# Designing an antibody against glutaredoxin ycf64

The target is ycf64, an uncharacterized monothiol glutaredoxin from the red alga Porphyra purpurea. Its site combines loops bearing aromatic side chains, a short strand, and helices with both charged and nonpolar residues.

Target sequence, possibly one domain of the protein: MDIETKKVIEQILDNNKIVLFMKGSKLMPMCGFSNTAIQILNTLNTDYFTYDILENENIRQAIKEHSSWPTIPQLYINREFVGGADIMLELFEQGELQAQVETLLAA

Starting antibody Fv: VH: QVQLVQSGAEVKKPGASVKVSCKASGYTGSVQIDHWVRQAPGQGLEWMGWILLRYGTANYAQKVQGRVTMTADTSTSTAYMDLRSLRSDDTAVYYCARYDKYDFMFVWGQGTTVTVSS VL: DIVMTQTPLSLSVTPGQPASISCKSSQSLEDFDADTDLYWYLQKPGQPPQLLIYEVSKRASGVPDRFSGSGSGTDFTLKISRVEAEDVGIYYCMQLDDTVFTFGQGTKVEIK

Predicted complex (target, then binder):
Amino acid sequence: MDIETKKVIEQILDNNKIVLFMKGSKLMPMCGFSNTAIQILNTLNTDYFTYDILENENIRQAIKEHSSWPTIPQLYINREFVGGADIMLELFEQGELQAQVETLLAA
Amino acid sequence: QVQLVQSGAEVKKPGASVKVSCKASGYTGSVQIDHWVRQAPGQGLEWMGWILLRYGTANYAQKVQGRVTMTADTSTSTAYMDLRSLRSDDTAVYYCARYDKYDFMFVWGQGTTVTVSS
Amino acid sequence: DIVMTQTPLSLSVTPGQPASISCKSSQSLEDFDADTDLYWYLQKPGQPPQLLIYEVSKRASGVPDRFSGSGSGTDFTLKISRVEAEDVGIYYCMQLDDTVFTFGQGTKVEIK
Repeated sequence: MDIETKKVIEQILDNNKIVLFMKGSKLMPMCGFSNTAIQILNTLNTDYFTYDILENENIRQAIKEHSSWPTIPQLYINREFVGGADIMLELFEQGELQAQVETLLAA
Repeated sequence: QVQLVQSGAEVKKPGASVKVSCKASGYTGSVQIDHWVRQAPGQGLEWMGWILLRYGTANYAQKVQGRVTMTADTSTSTAYMDLRSLRSDDTAVYYCARYDKYDFMFVWGQGTTVTVSS
Repeated sequence: DIVMTQTPLSLSVTPGQPASISCKSSQSLEDFDADTDLYWYLQKPGQPPQLLIYEVSKRASGVPDRFSGSGSGTDFTLKISRVEAEDVGIYYCMQLDDTVFTFGQGTKVEIK
């Protein structure tokens, strides 16, 4: 990962408590997994930042290296990688994702 | 580089259980997912499920649902696959696999042969 | 559920000749992250699968340039420009559906 790409990722994670790297935007997700991730986050009624990795191939590859995770989307809470769409759905069904967001907002 | 080392071969009778271990060395990031795949003699690769080590959460393939439990010990970087109520068609080589960020690929363990014979 | 279908299921190849293996998905991978969703593995006898190709067309480290991957949508191909004796084994395509592995049936490659 080059230094400029690393700086962009670090800036996004530093400036936002909840970050979703996704294909497309909140209003126009470009794949089914990104749409699932958006639907879960919208149910939580919390502010979150999205980055459309289709806009920058360097960031698309670098975020996979950063997280050690091969696919998009990727959810970050308080700078920590949480998972992709399937992990988000499992954690949501268990109430764990709601608890993490609740803990973050209480701090 | 991640390396995955699995436990040794097992011979079991029908109705018994087997627990296969998979120990990672090298990089073990904060969020890790281990996949389990098996291969019966002369057959193709069959995905069994995954475990998310950080939360202990697992998802299982339908064919083995109800008979498999995947667990992890993060202090030793070891994942476990416990298959119960063994049948002869569970005879297979069992592999674990983990994504390695440095090579953008899944690293596979060496395999564990489980033989179920009556 | 995505089904991955490989053809042919078996190949007998004269050394030095090309080989081509097809992998077809039941749904377009363009609706998913296709550049990370498709892998090609070689499994030599008695060994775990070893990676040849990731993200449709990228060769893994140490894989000779006689191996190439291509494709999009539902149709993917692995080509070996000149088959060598060490290339014998079973070739699998694999699709990664976020967290679920889906394998093709395998293609056995043998030397005539």

All structures and outcomes here are computed, so each shift in binding is a prediction and not a measurement. Antibody residues are marked HC (heavy chain) or LC (light chain), and unmarked residues belong to the target. Numbering is sequential along each chain. Each variant is made from the baseline, the best design so far, and compared with it.

## The rim and the light-chain loops

What follows from changing HC tyrosine 55 to leucine, LC aspartate 31 to methionine and LC aspartate 33 to histidine?

Prediction: Modelled binding stays about the same, and the baseline stands. HC Tyr55 lay against Leu91 and Glu96 and hydrogen-bonded to Gln100, whereas leucine only grazes Leu91. LC His33 gives up salt bridges to Arg60 and Lys64. The pose shifts, however, and LC Met31 settles against Lys23 and Leu54, which may offset the losses.

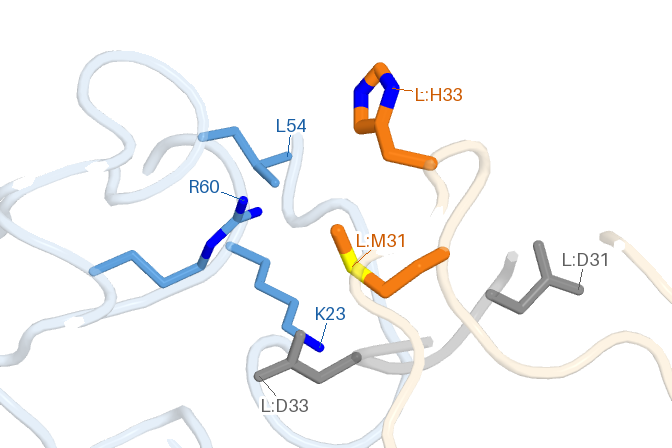
LC aspartate 31 to methionine and aspartate 33 to histidine, with old side chains overlaid in gray, new ones in orange, and target Lys23, Leu54 and Arg60 in blue. Only one of the repeated predictions is pictured each time, with dashes for its possible hydrogen bonds; some don't hold up in repeat predictions, and the text doesn't count them.

What about HC tyrosine 55 to arginine with LC aspartate 97 to tyrosine?

Prediction: This variant is far less likely to bind, by the model. The original residues met Leu91, Glu96 and Gln100 on one side and Phe33 on the other. No reliable pose emerges, so contacts cannot show which change is responsible.

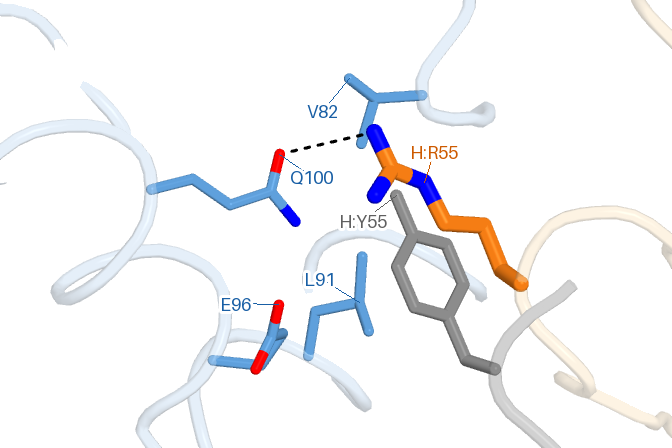
HC tyrosine 55 to arginine, with target Val82, Leu91, Glu96 and Gln100.

How does LC threonine 36 to tryptophan fare?

Prediction: Little difference in binding is expected, and the change is not kept. Threonine only brushed Lys64 and Pro70, and tryptophan finds no lasting partner despite its size.

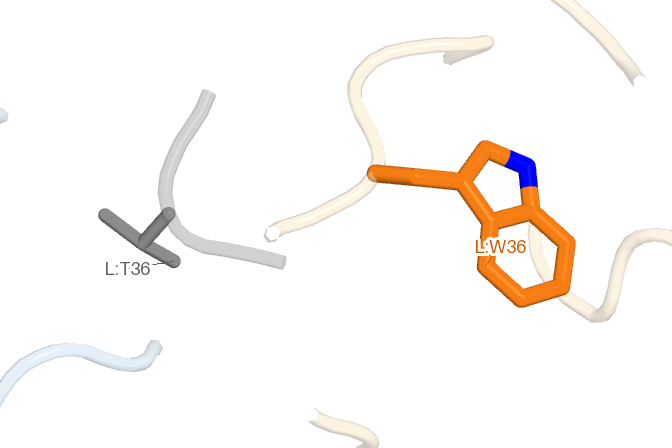
LC threonine 36 to tryptophan, overlaid, with no target residue near enough to draw.

## The third loops and their neighbours

What happens with HC phenylalanine 104 to lysine and LC lysine 58 to asparagine?

Prediction: The pair probably impairs modelled binding and is dropped. HC Phe104 rested against Glu65, while LC Lys58 skimmed Gln61. Neither replacement holds a contact, so an opposite charge near Glu65 does not guarantee a salt bridge.

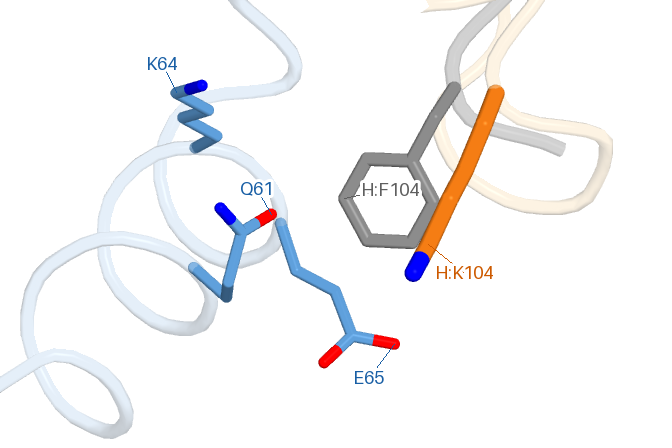
HC phenylalanine 104 to lysine, with target Gln61, Lys64 and Glu65.

And LC aspartate 97 to isoleucine with LC threonine 99 to asparagine?

Prediction: These changes are expected to hurt. LC Asp97 lay against Phe33, and LC Thr99 touched Trp69 and Ile87 while hydrogen-bonding to Asp86 through both backbone and side chain. Disturbing that network may be costly, but the variant has no dependable pose to confirm it.

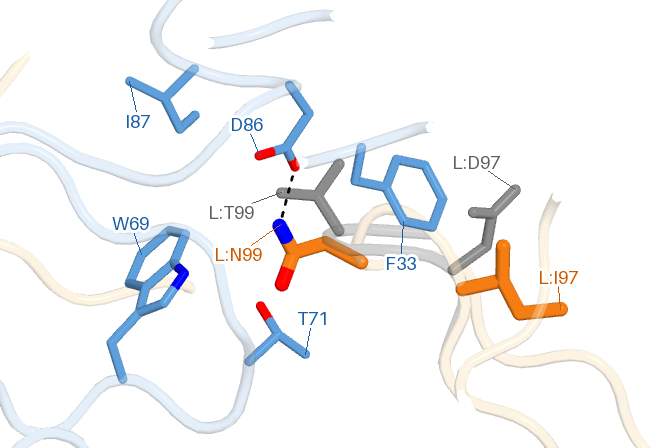
LC aspartate 97 to isoleucine and threonine 99 to asparagine, with target Phe33, Trp69, Asp86 and Ile87.

## Around Ser68 and Trp69

What does HC isoleucine 33 to leucine do?

Prediction: It is predicted to improve binding, and the variant becomes the baseline. Both side chains sit against Trp69, and HC Val31 now also reaches Val82. Leucine branches farther from the backbone and may fit the indole ring better, though the contacts hardly distinguish the two.

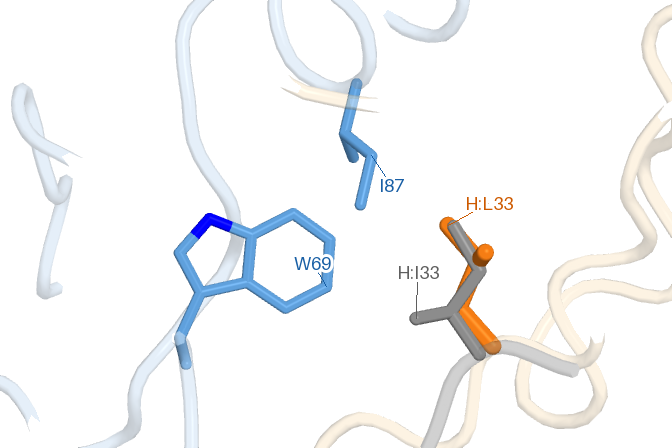
HC isoleucine 33 to leucine, with target Trp69 and Ile87.

How does the model respond to HC lysine 101 to aspartate?

Prediction: The charge reversal is predicted to impair binding. Lysine lay along Glu65 and Ser68. Aspartate hydrogen-bonds to Ser68 but leaves Glu65, plausibly because like charges repel. The salt bridge from LC Asp35 to Arg60 also disappears.

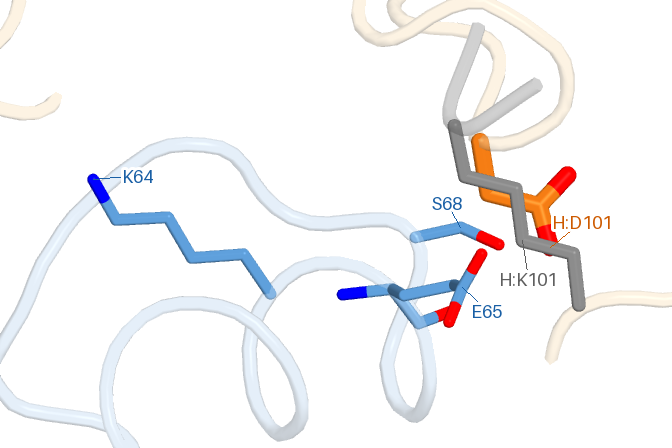
HC lysine 101 to aspartate, with target Lys64, Glu65 and Ser68.

## The strand edge and the Ile87 helix

What comes of HC leucine 52 to tyrosine with HC threonine 57 to isoleucine?

Prediction: The pair is expected to help, and both changes carry forward. HC Tyr52 keeps the Ile87 contact and adds a hydrogen bond to the Val82 backbone, which a leucine side chain cannot make. HC Ile57 retains Glu90 and extends its nonpolar surface to Leu91. HC Arg54 also gains a hydrogen bond to the Phe81 backbone. Either change, or both, could account for the gain.

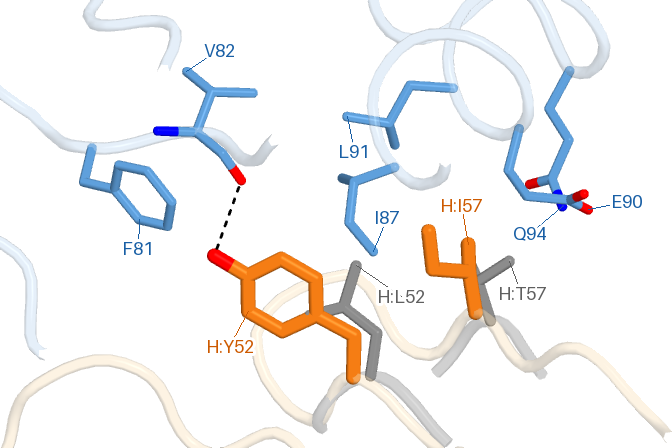
HC leucine 52 to tyrosine and threonine 57 to isoleucine, with target Val82, Ile87, Glu90 and Leu91.

What about HC tyrosine 52 to leucine with HC isoleucine 57 to valine?

Prediction: By the model, this variant is less likely to bind. HC Leu52 still meets Ile87, but the hydrogen bonds to the Val82 and Phe81 backbones are gone. The shorter HC Val57 touches Glu90 and Gln94 and misses Leu91. Nonpolar character alone seems insufficient for this pair.

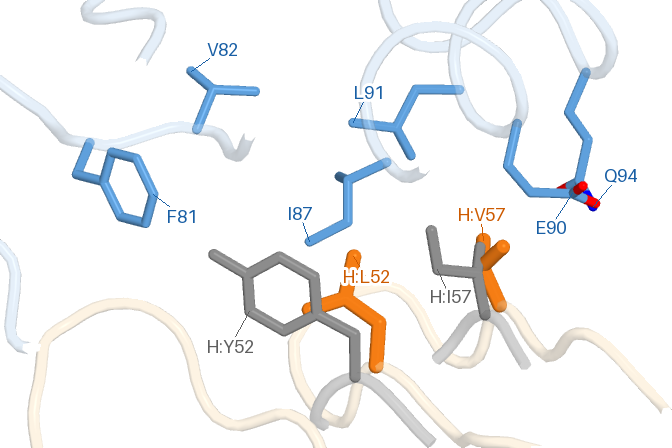
HC tyrosine 52 to leucine and isoleucine 57 to valine, with target Val82, Ile87, Leu91 and Gln94.

## The central loop and its flanks

How does LC leucine 96 to phenylalanine fare?

Prediction: Computed binding is essentially level, so leucine stays. The ring keeps Pro70 and Thr71 and adds Trp69. Elsewhere, HC Trp50 leaves Ile87 and LC Glu55 loses its salt bridge to Lys64, so gains and losses may cancel.

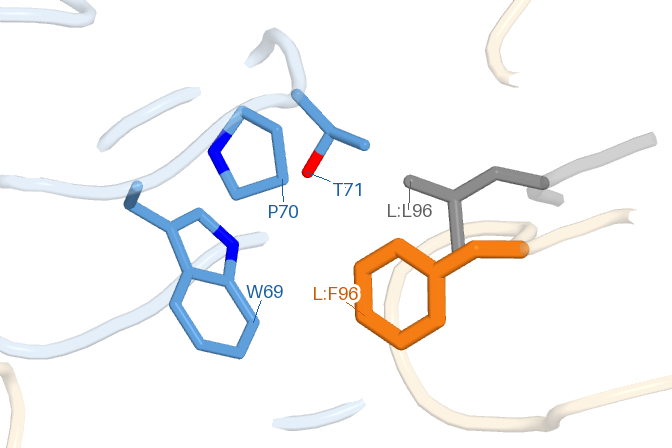
LC leucine 96 to phenylalanine, with target Trp69, Pro70 and Thr71.

What follows from HC tryptophan 50 to isoleucine with LC aspartate 33 to valine?

Prediction: Binding is expected to suffer. The smaller HC Ile50 loses tryptophan's contact with Ile87. LC Asp33 has no stable partner in this baseline, whereas valine reaches Lys23 and Cys31. The pose shifts and HC Tyr52 loses its bond to Val82, suggesting that the new contacts do not repay the disruption.

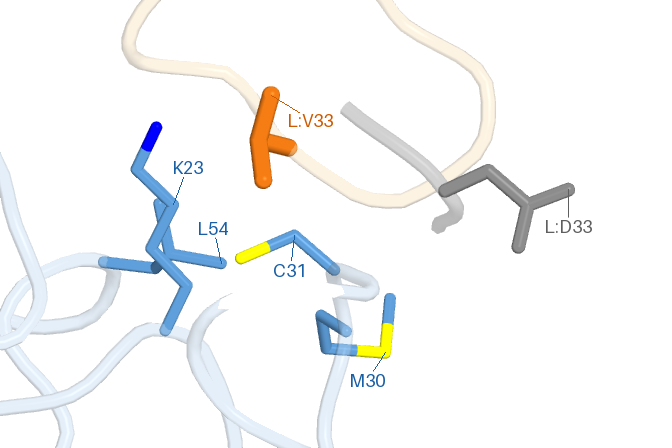
LC aspartate 33 to valine, overlaid, with target Lys23, Met30, Cys31 and Leu54.

What happens with HC isoleucine 57 to asparagine, HC lysine 101 to leucine and LC aspartate 35 to leucine?

Prediction: Together they are predicted to impair binding greatly. HC Asn57 trades packing against Glu90 and Leu91 for a hydrogen bond to Glu90. HC Leu101 still meets Ser68, and LC Leu35 loses faint contacts with Lys23 and Arg60. Reduced nonpolar contact and the removal of charges that complement the site may both contribute.

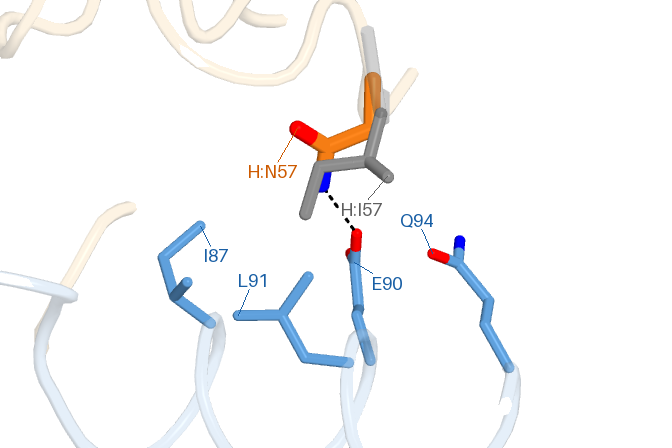
HC isoleucine 57 to asparagine, with target Ile87, Glu90, Leu91 and Gln94.

And HC tyrosine 52 to methionine, LC aspartate 33 to methionine and LC aspartate 97 to phenylalanine?

Prediction: This combination is expected to hurt badly. HC Met52 keeps Ile87 but loses the hydrogen bond to Val82. LC Met33 picks up Met30, and LC Phe97 meets Phe33 as aspartate did. Nearby, LC Asp98 loses its bond to the Ala85 backbone, and the LC Thr99 backbone lets go of Asp86. These lost hydrogen bonds may explain the decline.

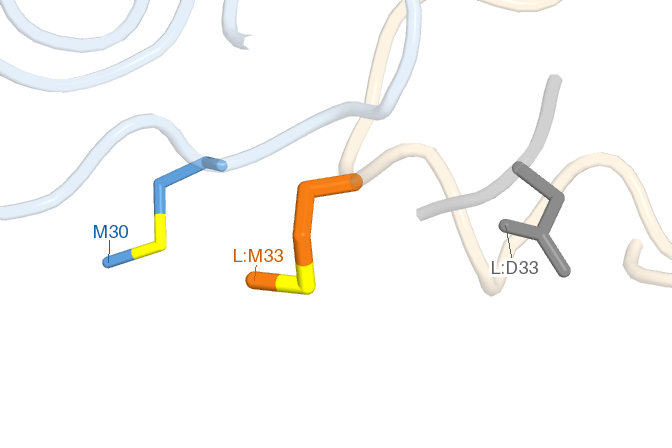
LC aspartate 33 to methionine, overlaid, with target Met30.

What comes of HC leucine 53 to proline, HC phenylalanine 106 to tyrosine and LC aspartate 37 to leucine?

Prediction: The variant is more likely to bind, by the model, and becomes the baseline. LC Asp37 only skimmed Lys64 and Pro70, whereas leucine rests against Thr71, perhaps suiting a spot where a charge is costly to bury. HC position 53 still has no lasting contact, and HC position 106 still just grazes Pro70. LC Asp31 gains a backbone hydrogen bond with Gly32, and HC Tyr52 reaches Trp69. No single change can be credited.

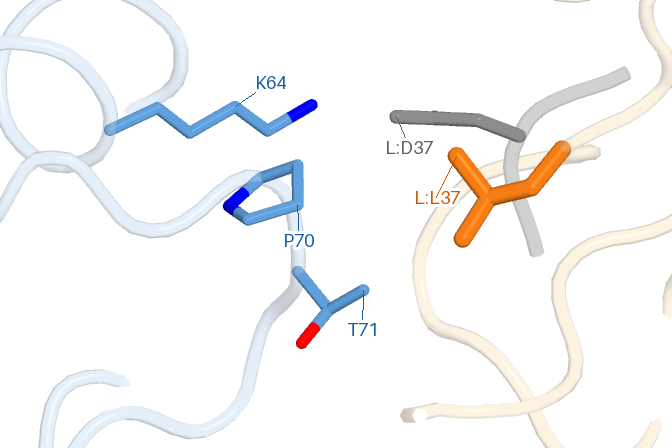
LC aspartate 37 to leucine, with target Lys64, Pro70 and Thr71.

What about HC lysine 101 to proline with LC phenylalanine 32 to serine?

Prediction: The pair is predicted to impair binding and is set aside. HC Pro101 preserves contact with Glu65 and Ser68. LC Phe32 lay against Gly32 and Phe33 and bonded to their backbones, but serine merely brushes Cys31 and Phe33. Neighbouring backbone bonds to Gly32 and Lys23 also vanish, suggesting a loosened light-chain loop, although proline may contribute.

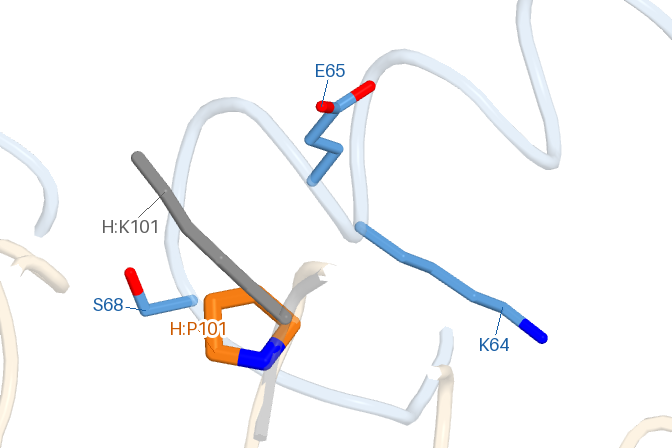
HC lysine 101 to proline, with target Lys64, Glu65 and Ser68.

## The whole interface

The best design carries HC Leu33, HC Tyr52, HC Pro53, HC Ile57, HC Tyr106 and LC Leu37. It is predicted to bind far better than the start, and its interface is modelled with confidence.

Final sequence: VH: QVQLVQSGAEVKKPGASVKVSCKASGYTGSVQLDHWVRQAPGQGLEWMGWIYPRYGIANYAQKVQGRVTMTADTSTSTAYMDLRSLRSDDTAVYYCARYDKYDFMYVWGQGTTVTVSS VL: DIVMTQTPLSLSVTPGQPASISCKSSQSLEDFDADTLLYWYLQKPGQPPQLLIYEVSKRASGVPDRFSGSGSGTDFTLKISRVEAEDVGIYYCMQLDDTVFTFGQGTKVEIK

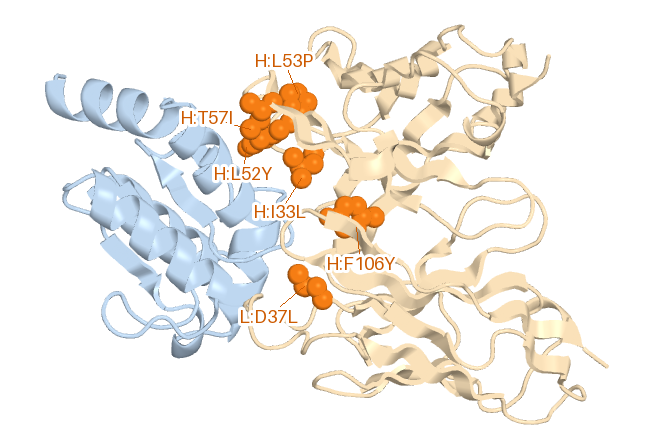
The final complex, with the target pale blue, the antibody pale orange and side chains that differ from the start as orange spheres.

The predictions favor nonpolar and aromatic cover over Trp69, Ile87 and Leu91, supplied by HC Leu33, HC Trp50, HC Tyr52 and HC Ile57, with HC Tyr52 and HC Arg54 hydrogen-bonding to the adjacent strand. HC Tyr99, LC Leu96 and LC Leu37 cover the loop from Ser68 to Thr71.

Around this core, the favored design keeps acidic LC Asp35 and LC Glu55 facing the basic patch of Arg60 and Lys64, and HC Lys101 beside Glu65. Aromatic LC Phe32 lies against Gly32 and Phe33, while the small polar LC Asp98 and LC Thr99 hydrogen-bond around Asp86.

The predictions argue against aspartate at HC position 101 and give no reward for extra bulk at LC positions 36 or 96. Less certainly, because the changes came in groups, they disfavor replacing LC Asp97, making HC position 57 polar, or removing the rings of HC Trp50, HC Tyr52 and LC Phe32.